# Designing a minibinder for a Toxoplasma DUF1308 protein

How can a small protein cover a surface that is partly greasy and partly charged? Burying nonpolar side chains is generally favorable, but burying a charge strips away water that the partner has to replace. Our target, a DUF1308 domain-containing protein from Toxoplasma gondii, poses this problem: its site mixes phenylalanine, isoleucine and leucine with hydroxyl groups, acids and several basic residues.

All structures and binding outcomes here are computed predictions, and none has been measured in an assay.

Target sequence: MWPQTLEDFLLSRKLQGVNLDTTAFVAACSELTHDLQNAEACLSDAEKHKRIMQFDDERGNRGVLFHLFESLFQDHGPLVHISDIVRGELETIVRSFAGPKEAERARILFDRTRGSKEFFREHHVPEVMQNLFQSRSKHMRSRHQQVFTDGVKLRLLTLTADKAFLSACRHRGHDLVKDGWVVEHSSRSLAGL

Starting minibinder, 63 residues: EEFFMSPEEFRRDLRKVFEKRGGKSEEEFEKLYKSVAQDAFQAYLIIDFDNYEELIEYVLKNR

In the starting model, the binder's second helix makes most of the contacts. Its A37, Q38 and F41 gather around target F97, its D39 pairs with target K50, and its L45 rests against target T22 and E89. The loop after this helix runs past target K138 and R141.

Each mutant is made from the running best and compared with it, beginning with the starting design. Changes always refer to binder residues.

## 1. Q38W

What is modeled in this case is Q38W, and it appears to impair binding to the target. Binder Q38, in the second helix, lies against target F97, S189 and L190 and hydrogen bonds to the L190 backbone. With tryptophan, the binder has no reliable placement. The large, rigid ring probably cannot reproduce the fit of the slender amide. The starting design remains the running best.

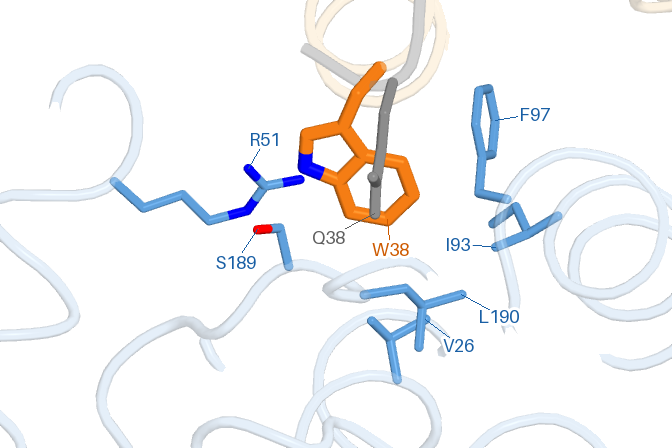
Q38W near target F97, S189 and L190, with the old side chain in gray, the new one in orange and target residues in blue. Only one of the repeated predictions is pictured each time, with dashes for its possible hydrogen bonds; only those that persist from model to model count as bonds in the text.

## 2. D48P

The prediction is that D48P greatly strengthens binding. Binder D48, in the loop after the second helix, contacts target K138 and forms a salt bridge with target R141. Proline gives up that bridge and sits against target K138 and H139. Binder D50 takes over from binder E54 as the salt-bridge partner of K138, and binder I46 loses contact with target D162.

Proline's ring restricts the backbone, so a plausible inference is that it holds the loop in a shape worth more than the lost interactions. This mutant becomes the running best.

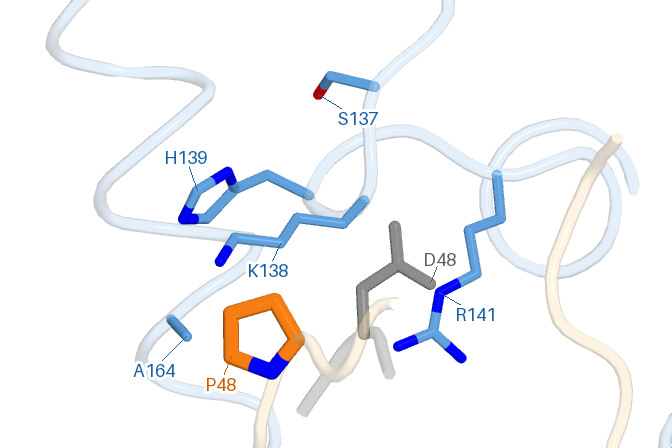
D48P beside target K138, H139 and R141.

## 3. F49P

Within the binder, the F49P change sharply decreases its predicted affinity for the target. Binder F49, the next loop residue, only grazes target K138 and R141, yet the mutant cannot be placed with confidence. Such light contacts do not explain the loss. A second consecutive proline may distort the loop, or the phenyl ring may support the binder's own fold. We keep F49.

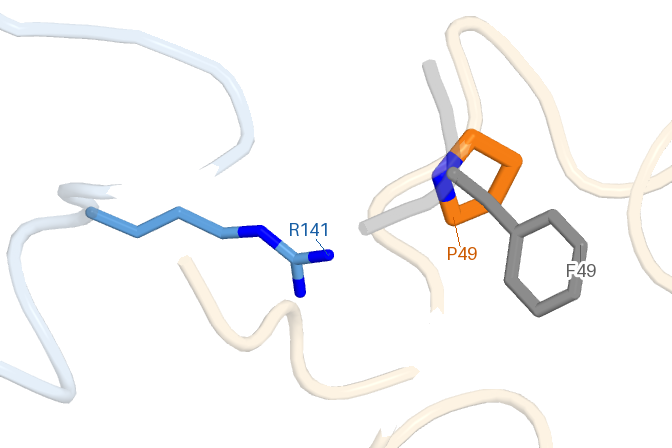
F49P overlaid on the earlier design's pose, near target R141.

## 4. F41V

With F41V, the modeled hold of the binder on the target loosens greatly. From the second helix, binder F41 spans target T92, I93 and F97. Valine still meets I93 and F97 but no longer reaches T92, and a contact gained between binder Q38 and target S189 does not compensate. Both side chains are nonpolar, so size and shape seem to matter here. F41 stays.

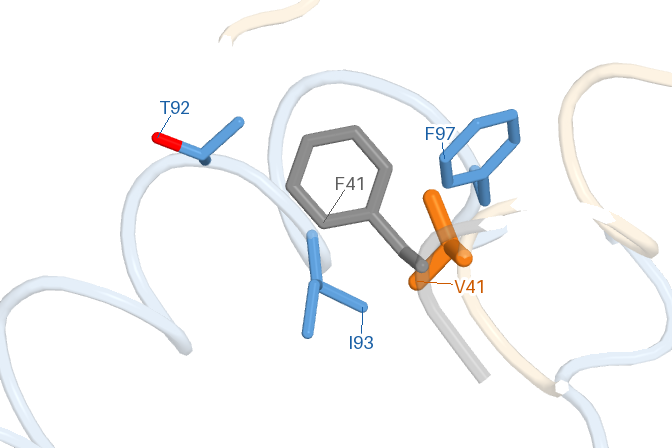
F41V with target T92, I93 and F97.

## 5. S35Y/P48E

Here S35Y/P48E is modeled, and it appears to impair binding severely. In the running best, the backbone of binder S35, in the second helix, hydrogen bonds to target K50, while binder P48 lies against target K138 and H139. The double mutant has no dependable bound arrangement. Tyrosine adds bulk and glutamate frees the loop's backbone, but we cannot separate their effects. Neither is carried forward.

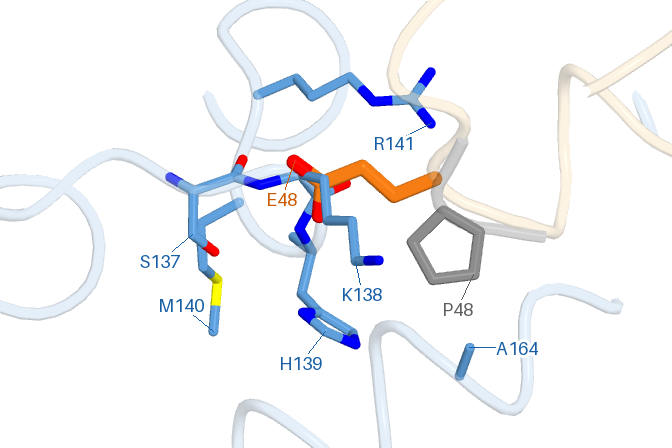
The P48E change overlaid on the earlier design's pose, near target K138, H139 and R141.

## 6. P48Q

The expectation is that P48Q greatly weakens binding. Proline's fit against target K138 and H139 gives way to an uncertain placement of the whole binder. Neutral glutamine, like the original aspartate, fares far worse than proline. This suggests that the benefit comes from the ring's stiffness or shape, beyond simply removing a charge. We keep P48.

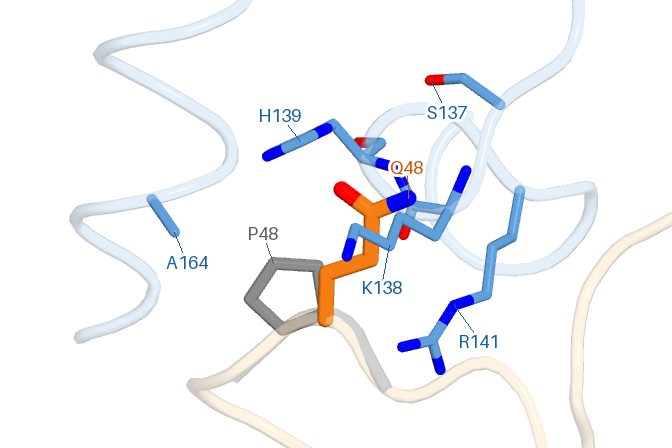
P48Q superimposed on the earlier design's pose, beside target K138, H139 and R141.

## 7. L45Y

The L45Y change markedly decreases the binder's computed affinity for the target. Binder L45, late in the second helix, nestles against target T22 and T23 in the running best. With tyrosine, no convincing complex emerges. Leucine suits the methyl groups of threonines, whereas a longer ring with a polar tip may crowd them. L45 stays.

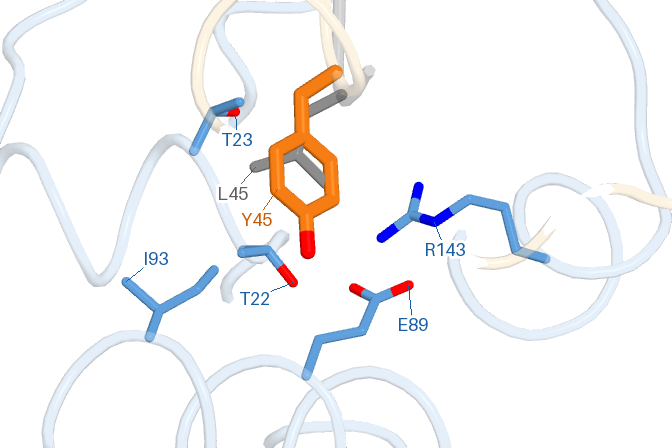
L45Y among target T22, T23, E89 and I93.

## 8. A37G

With A37G, the binder's predicted hold on the target becomes far looser. The methyl group of binder A37, in the second helix, touches target F97, and glycine leaves hardly any contact there. Glycine also tends to destabilize helices, so both lost packing and added flexibility may contribute. Even a very small side chain can matter, and we keep A37.

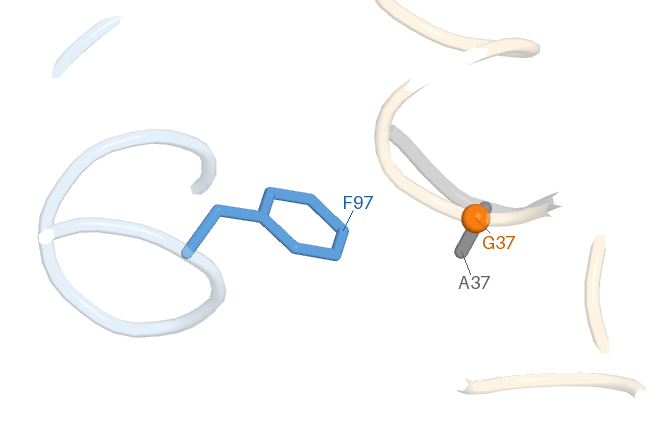
A37G next to target F97.

## 9. S35E/F41Q

When S35E/F41Q is modeled, it appears to impair binding badly. Beforehand, binder S35 bonds through its backbone to target K50, and binder F41 covers target T92, I93 and F97. Afterward, the binder's position is unresolved. A polar amide on that largely nonpolar patch is a likely cost, in keeping with the sensitivity seen in F41V, but neither change is tested alone. Both are dropped.

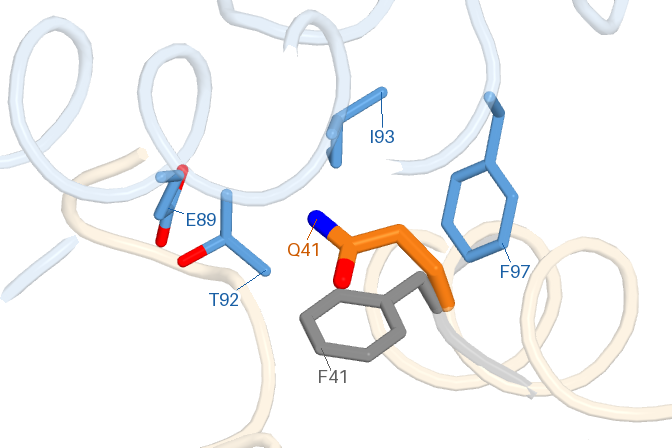
The F41Q change overlaid on the earlier design's pose, with target E89, T92, I93 and F97.

## 10. L45V

The prediction for L45V is much weaker binding. Leucine reaches target T22 and T23, while the valine mutant finds no well-defined place on the target. Valine is shorter, and its branching near the backbone is less favorable in a helix. Since the larger tyrosine also loses, the position appears to need something close to leucine's size and shape. The running best is unchanged.

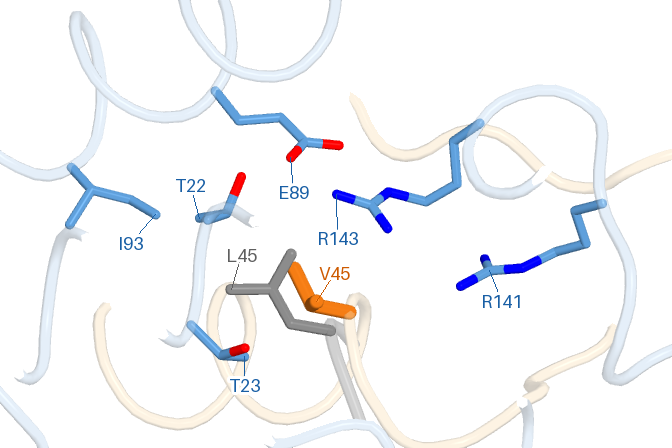
L45V near target T22, T23, E89 and I93.

## 11. D50L

Within the binder, the D50L change steeply decreases its expected affinity for the target. In the running best, the binder's loop residue D50 forms a salt bridge with target K138. Leucine cannot pair with a charge, and the modeled complex becomes unreliable. The lost bridge is a reasonable explanation, though aspartate may also help shape the loop. We keep D50.

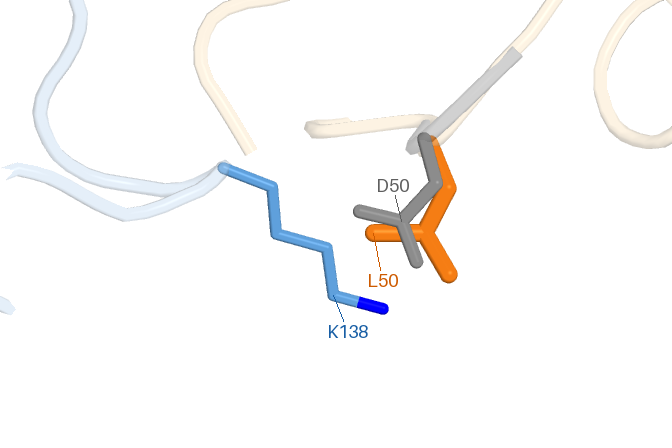
D50L superimposed on the earlier design's pose, beside target K138.

## 12. Q42H

With Q42H, the computed hold of the binder on the target is about unchanged. Binder Q42, in the second helix, hydrogen bonds to target S187 and leans on target S189. Histidine keeps the S189 contact without the hydrogen bond. That bond therefore seems dispensable, at least when another polar residue of similar size fills the space. With no clear gain, Q42 stays.

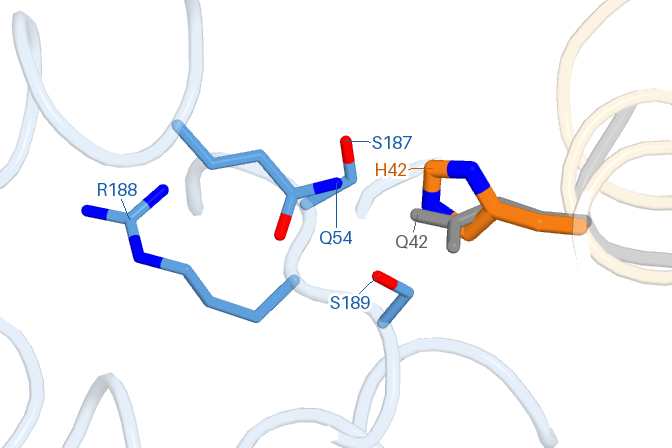
Q42H alongside target S187, R188 and S189.

## 13. P7L/S35A

What is modeled in this case is P7L/S35A, and it appears to enhance binding to the target. In the binder's first helix, P7 touches target T92, and leucine extends that contact to target F97. Binder A35 preserves the hydrogen bond to target K50, which uses the backbone and needs no serine hydroxyl. Meanwhile binder F41 trades its contacts with target T92 and F97 for target E89.

Leucine may cover the nonpolar patch more fully, and alanine may steady the second helix, but the credit belongs to the pair. Both changes join D48P in the new running best.

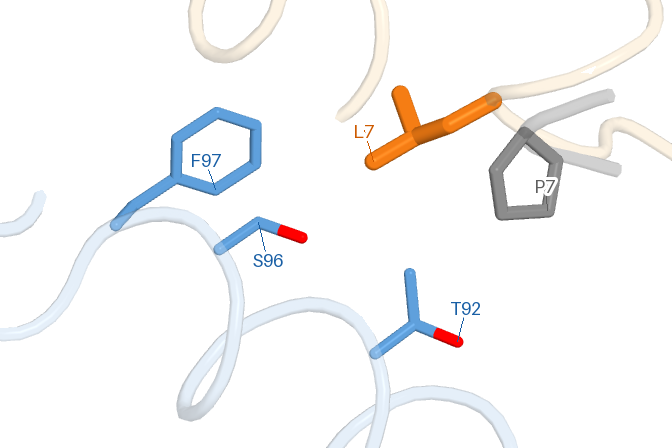
The P7L change with target T92, S96 and F97.

## 14. A37E/Q42V

The expectation is that A37E/Q42V greatly weakens binding. In the running best, binder A37 abuts target F97, while binder Q42 contacts target S189 and hydrogen bonds to the backbone of target R188. The mutant yields no trustworthy binding geometry. Glutamate brings bulk and charge to a phenyl ring, and valine removes a polar group facing a polar loop. Either could be responsible, and neither is kept.

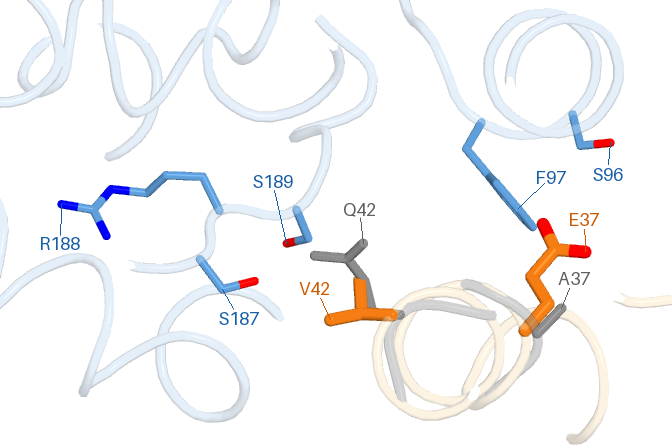
A37E/Q42V overlaid on the earlier design's pose, near target F97, S187, R188 and S189.

## 15. I47E

Within the binder, the I47E change increases its predicted affinity for the target. Binder I47, in the loop after the second helix, has no persistent target contact, and glutamate only brushes target R141 and A164. The clearer gains lie elsewhere: binder F41 regains target T92, and binder Y44 settles against target R141 and R143.

The direct contacts explain little, and no salt bridge appears. An acid may suit the basic surroundings better than isoleucine does, or let the helix seat more closely. This mutant becomes the running best.

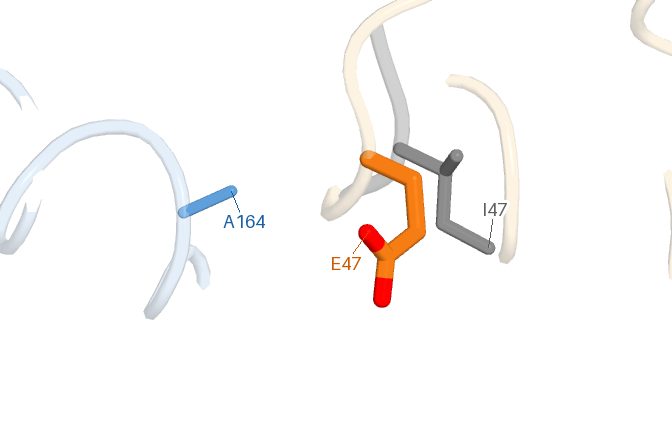
I47E near target A164.

## The resulting design

The best design overall is P7L/S35A/I47E/D48P. It is predicted to bind far better than the starting design, and its interface is modeled with confidence.

Final sequence: EEFFMSLEEFRRDLRKVFEKRGGKSEEEFEKLYKAVAQDAFQAYLIEPFDNYEELIEYVLKNR

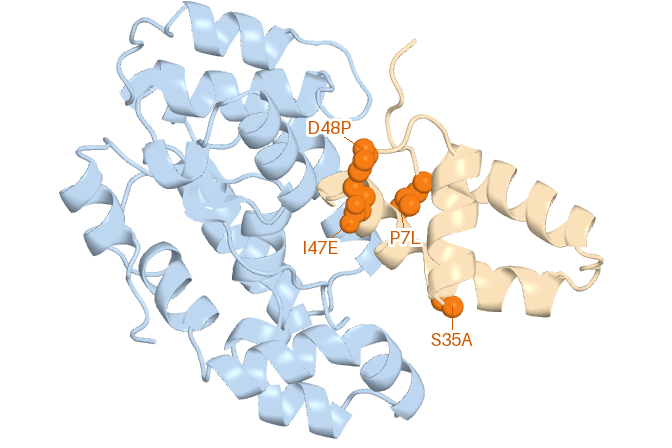
The final complex, with the target in pale blue, the binder in pale orange and the side chains that differ from the start as orange spheres.

## What this target wants from a binder

The predictions favor well-fitted nonpolar side chains along the binder's second helix: alanine at 37 against target F97, phenylalanine at 41 over target T92 and I93, and leucine at 45 against target T22 and T23. Binder L7, which also reaches target F97, is favored together with binder A35.

Polar contacts surround this core. Binder Q38 bonds to the backbone of target L190, and binder position 42 accepts glutamine or histidine. Binder E2, D39, Y44 and E54 meet target S142, K50, R141 and K138, respectively, although their importance is untested. In the loop facing the target's basic residues, the predictions favor proline at binder position 48, with acids at 47 and 50.

In the binder, they argue against tryptophan at 38, glycine at 37, valine at 41, valine or tyrosine at 45, a flexible polar residue at 48, proline at 49 and leucine at 50. Tyrosine or glutamate at 35, glutamate at 37, glutamine at 41 and valine at 42 also call for caution, though each appears only in a double mutant.